Client: Which surface does this nanobody cover on its target, a DUF1476 domain-containing protein from Rhodospirillaceae?

Target: MSNVFDDRKKAFEAKYQHDEEQRFRLVSHRNHLFGLWAAEALGLTGADAETYARGVVEVELTARGEDAVIGRVLGDLAARGIDIGEGRLRIKLEKCQGQAEARERAHPREPF

Starting nanobody: QVQLQESGGGLEQPGGSLRLSCATSGVTFNINAIGWYRQAPGKQRELVATFLSGGRILYADFVEGRFTISRDNAKNTVYLQMNGLRPEDTAVYYCHALEIPAGSPRVNDYWGQGTQVTVSS

Consultant: A largely helical face. Numbering each chain sequentially, the binder's framework lies against target Glu21 and Phe24, CDR1 and CDR2 meet Arg54 and Glu58, and CDR3 spans Ser28, His32 and Val57. Nothing here is measured: structures and outcomes alike are computed predictions. Each variant is compared with the parent, the best design so far.

Client: What do I100V, A102S and N108T do in the binder's CDR3?

Consultant: The calculation strongly disfavors them, and no reliable pose emerges. The parent's Ile100 rests on target His32, Arg54 and Val57, while the other two positions hardly make contact. Shortening it may weaken that packing, but no mutation is isolated.

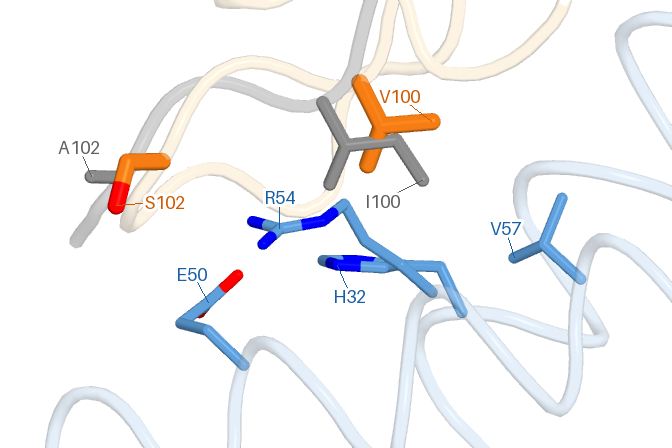
I100V and A102S beside target His32, Glu50, Arg54 and Val57, with old side chains gray, new ones orange and target residues blue. Dashes in these pictures mark polar contacts in a single prediction; the text goes by what most predictions agree on, which may be fewer bonds.

Client: And D109N, also in CDR3?

Consultant: It is predicted to stabilize the complex and becomes the parent. Asp109 lay against target Arg25; Asn109 instead hydrogen-bonds to Ser28. A neutral amide, able to donate as well as accept, may suit that hydroxyl better. Binder Arg45 also gains packing on target Glu20 and Phe24, while binder His96 leaves Phe24.

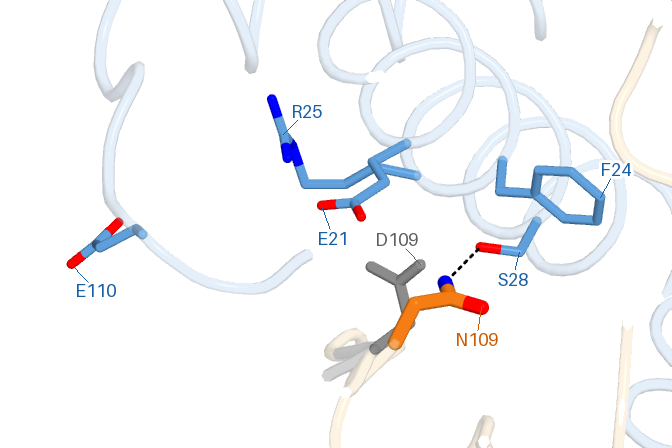
D109N with target Phe24, Arg25 and Ser28.

Client: What about L98F in the same loop?

Consultant: This mutation is strongly disfavored, leaving no trustworthy pose. Leu98 sits against target Val57, where there may be too little room for a rigid ring.

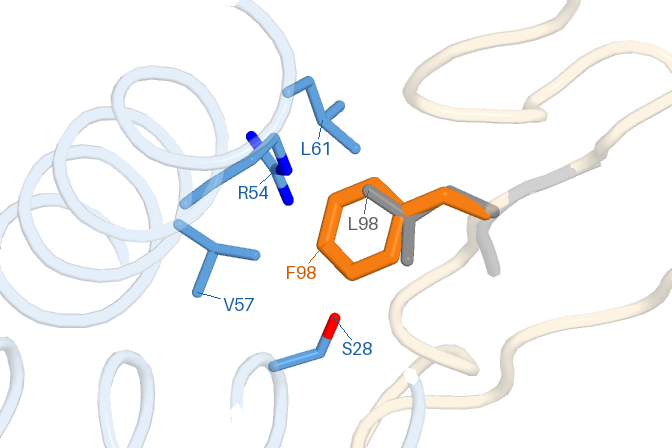
L98F with target Ser28, Val57 and Leu61.

Client: How do A102R, P105H and N109F fare?

Consultant: They are predicted to destabilize the complex. Arg102 finds no lasting partner. His105 reaches target His29, His32 and Leu33, and Phe109 trades the Ser28 bond for packing on Phe24. The binder shifts and loses framework contacts with target Tyr16, Glu20 and Phe24, which may outweigh the gains.

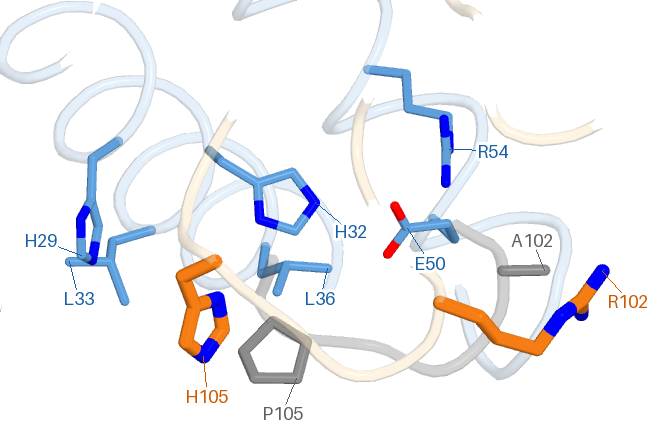
P105H and A102R near target His29, His32, Leu33 and Glu50.

Client: Suppose we combine N32Y in CDR1, L52I in CDR2 and N108E in CDR3?

Consultant: The calculation favors this variant, so all three carry forward. Where Asn32 only grazed target Arg54 and Glu58, Tyr32 packs against both and hydrogen-bonds to Glu58. Glu108 swaps packing on target Pro111 for a salt bridge with Arg109, while Ile52 touches Glu58 less than leucine did. The ring and the charge pair are plausible contributors, though neither is isolated.

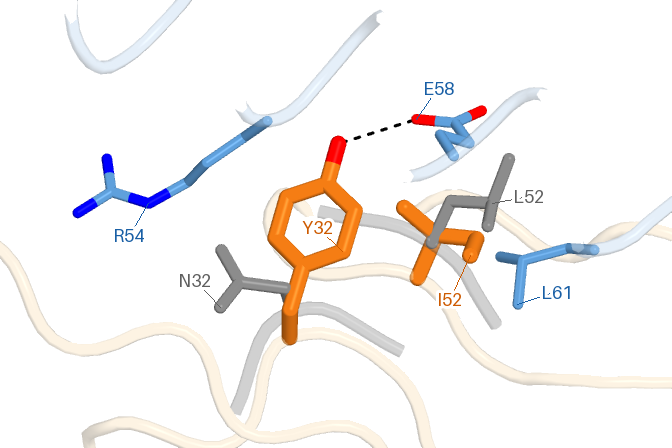
N32Y and L52I with target Arg54, Glu58 and Leu61.

Client: Then I52T alone?

Consultant: It is disfavored by the calculation. Both side chains merely brush target Glu58 and Leu61, so the contacts don't explain why.

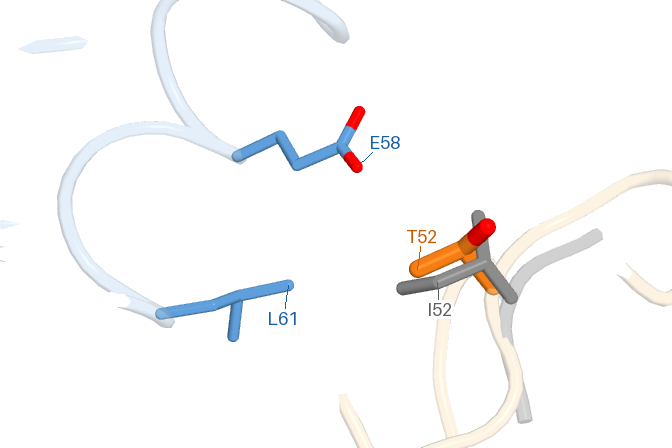
I52T with target Glu58 and Leu61.

Client: What happens with Y32N and I52L, plus L58K in CDR2?

Consultant: Predicted stability is about the same, and the parent stays. Asn32 gives up the tyrosine's contacts, but Leu52 packs on target Glu58 and Thr62, Lys58 meets Thr62, and binder Ser53 bonds to Glu58. CDR2 may be compensating for CDR1.

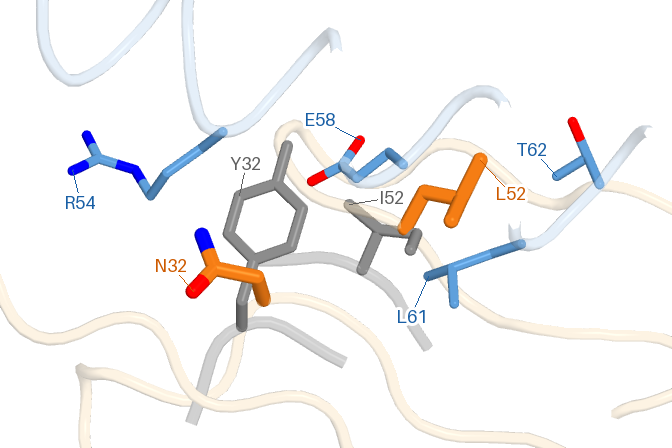
Y32N and I52L with target Arg54, Glu58, Leu61 and Thr62.

Client: And I52Y, L98H and E108L together?

Consultant: A large destabilization is predicted, with no dependable pose. Leu108 cannot keep the salt bridge to target Arg109, and rings replace two aliphatic side chains near target Leu61. Crowding would fit the earlier L98F result, but the blame cannot be divided.

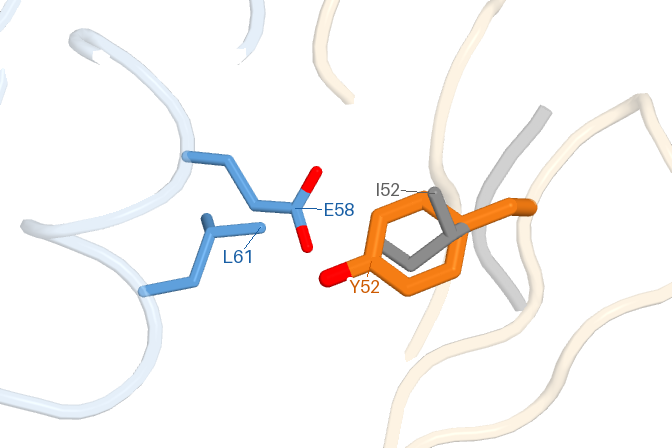
I52Y near target Glu58 and Leu61, with the variant laid onto the parent's pose.

Client: How about L58V, I100Y and V107I?

Consultant: The calculation has no clear preference, so they are not kept. Tyr100 retains packing on target Arg54 and Val57 and adds a hydrogen bond to His32, while binder Pro105 loses its own bond there. Ile107 covers target Ser28 and His32 as valine did, and Val58 meets Thr62. These sites seem to tolerate some reshaping.

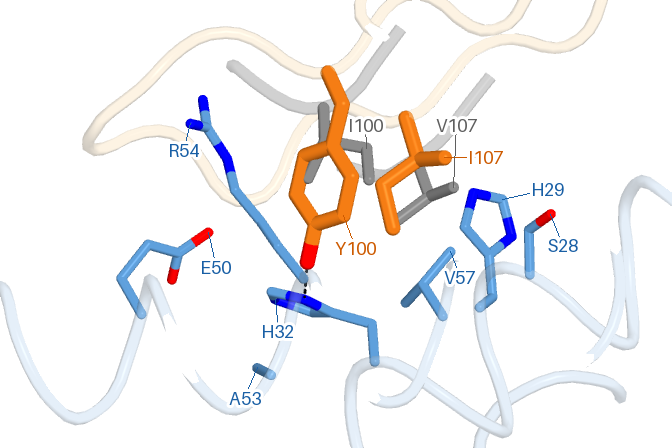
I100Y and V107I with target Ser28, His32, Arg54 and Val57.

Client: What follows from L58S, I100D and P101W?

Consultant: The set is heavily disfavored. Ser58 scarcely touches the target. Asp100 forms a salt bridge with target Arg54, and Trp101 takes over packing on Arg54 and Val57 while bonding to Glu50. However, the pose moves and framework contacts with target Glu20, Phe24 and Arg64 disappear. The local gains apparently cannot make up for that.

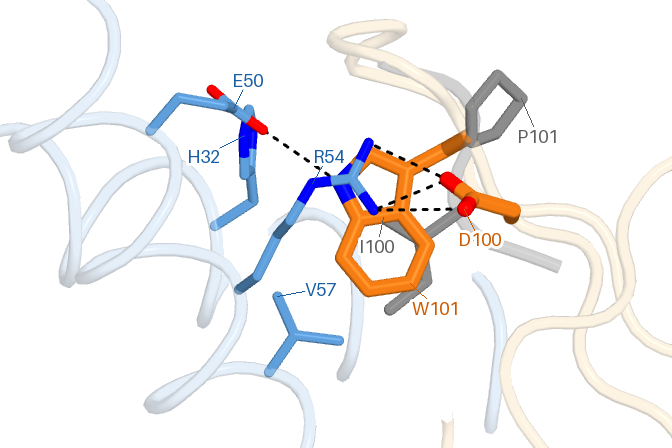
I100D and P101W with target Glu50, Arg54 and Val57, the old binder laid onto the new pose.

Client: Does P105Q in CDR3 matter?

Consultant: It leaves predicted stability essentially unchanged and is not adopted. Pro105's backbone bond to target His32 gives way to glancing contact with His32 and Leu36, suggesting that bond is dispensable.

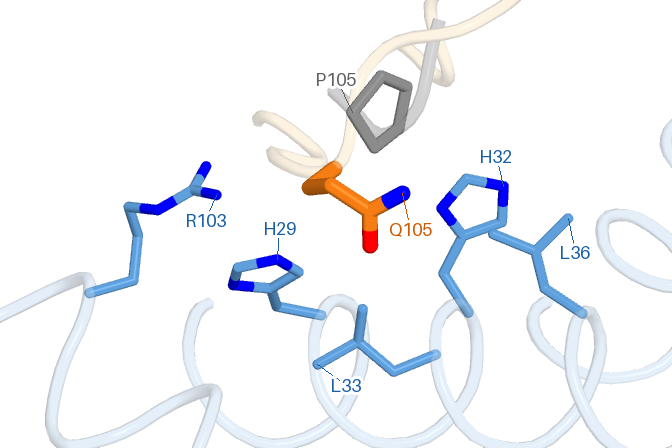
P105Q with target His29, His32 and Leu36.

Client: And G103N, R106D and N109Y, all in CDR3?

Consultant: Together they are predicted to destabilize the complex. Asp106 turns a like-charge encounter with target Arg103 into a salt bridge. But Asn103 loses glycine's backbone bond to target Glu50, and Tyr109 abandons Ser28 to lie on Phe24 and Arg25. Either loss could mask a useful charge reversal.

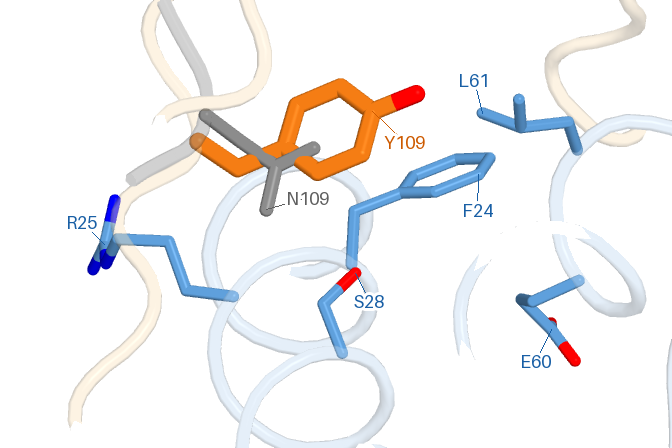
N109Y with target Phe24, Arg25 and Ser28.

Client: What about Y32V, I100L and G103S?

Consultant: These are sharply disfavored by the calculation. Val32 keeps target Arg54 but loses Glu58. Leu100 holds the backbone bond to Arg54 yet packs on His32 in place of Val57, and Ser103 lets go of Glu50. Glycine may permit a loop shape that other residues resist, though it is never changed alone.

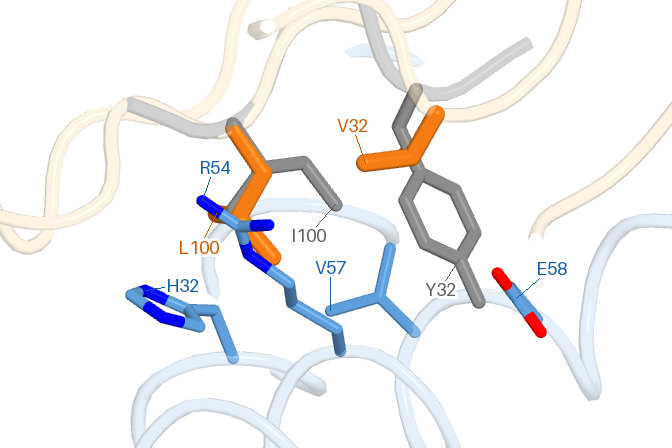
I100L and Y32V with target His32, Arg54, Val57 and Glu58.

Client: And Y32I by itself?

Consultant: The prediction is a less stable complex. Ile32 packs on target Arg54 but has no hydroxyl for Glu58. Binder Ser53 picks up Glu58, yet the backbone bonds from binder Ile100 and Gly103 vanish. In this parent, tyrosine seems to offer more than hydrophobic bulk.

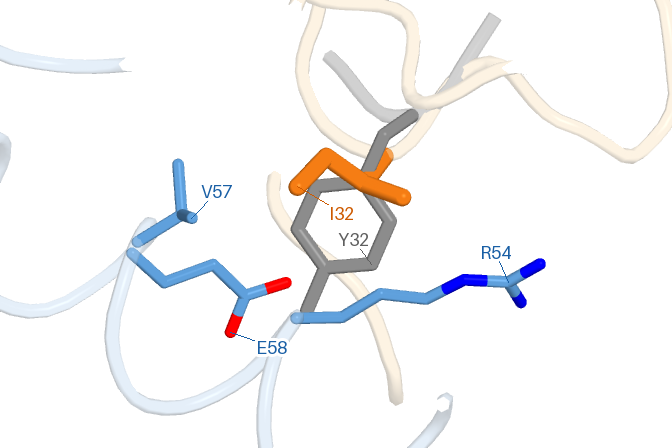
Y32I with target Arg54, Val57 and Glu58.

Client: How does Y32N do alongside P101G and N109S?

Consultant: The calculation disfavors that combination by a wide margin. Asn32 bonds to target Arg54 rather than Glu58, Gly101 loses proline's faint contact, and Ser109 leaves target Ser28 for Arg25. Binder Arg45 also releases target Glu20 and Arg64. Since Asn32 was tolerated in other company, the Ser28 loss or a floppier CDR3 may contribute.

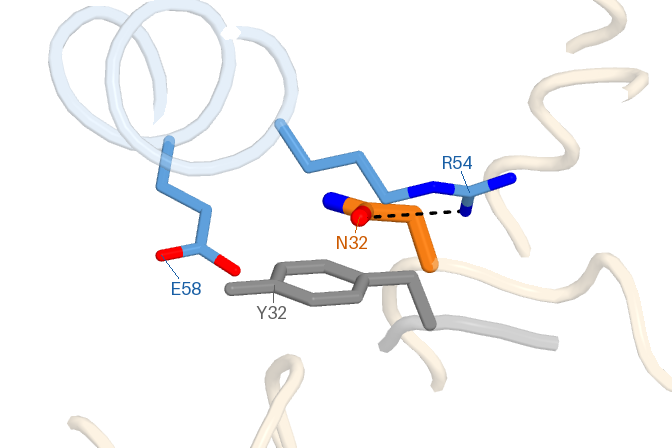
Y32N with target Arg54 and Glu58.

Client: And Y32R, L98F and G103Q?

Consultant: They are predicted to destabilize the complex greatly, and no credible pose results. L98F did that alone in an earlier parent, so it may suffice here. The other mutations remove the tyrosine at target Glu58 and the glycine at Glu50.

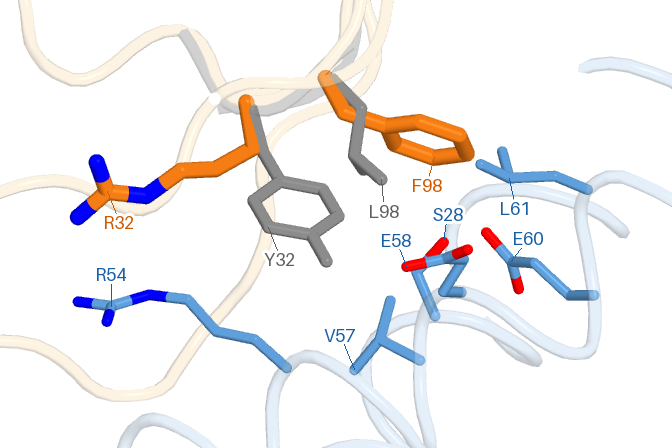
Y32R and L98F near target Arg54, Val57, Glu58 and Leu61, with the variant laid onto the parent's pose.

Client: Which design comes out best overall?

Consultant: The one carrying N32Y, L52I, N108E and D109N. The calculation strongly favors it over the start, although its predicted interface is only moderately confident.

Final nanobody: QVQLQESGGGLEQPGGSLRLSCATSGVTFNIYAIGWYRQAPGKQRELVATFISGGRILYADFVEGRFTISRDNAKNTVYLQMNGLRPEDTAVYYCHALEIPAGSPRVENYWGQGTQVTVSS

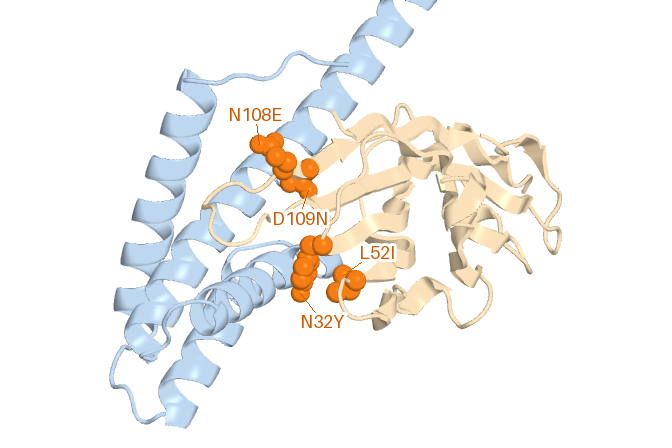
The final complex, target pale blue and binder pale orange, with side chains that differ from the start as orange spheres.

Client: So what does this target want from a binder?

Consultant: The predictions favor tyrosine at binder position 32, spanning target Arg54 and Glu58, and asparagine at 109, bonding to Ser28. Single mutations support both, along with leucine over phenylalanine at 98 and isoleucine over threonine at 52.

From combined mutations, they more tentatively favor isoleucine or tyrosine at 100 over target Arg54 and Val57, glycine at 103 beside Glu50, and glutamate at 108 facing Arg109. An aliphatic residue at 107 covers target Ser28 and His32, while binder positions 58 and 105 allow some variety.

The framework's Tyr37, Arg45 and Trp111 hold the target's Glu20, Glu21 and Phe24 patch. The predictions argue against rings at 98, against replacing Tyr32 with a branched aliphatic residue, and against new loop contacts that come at the expense of this framework footing.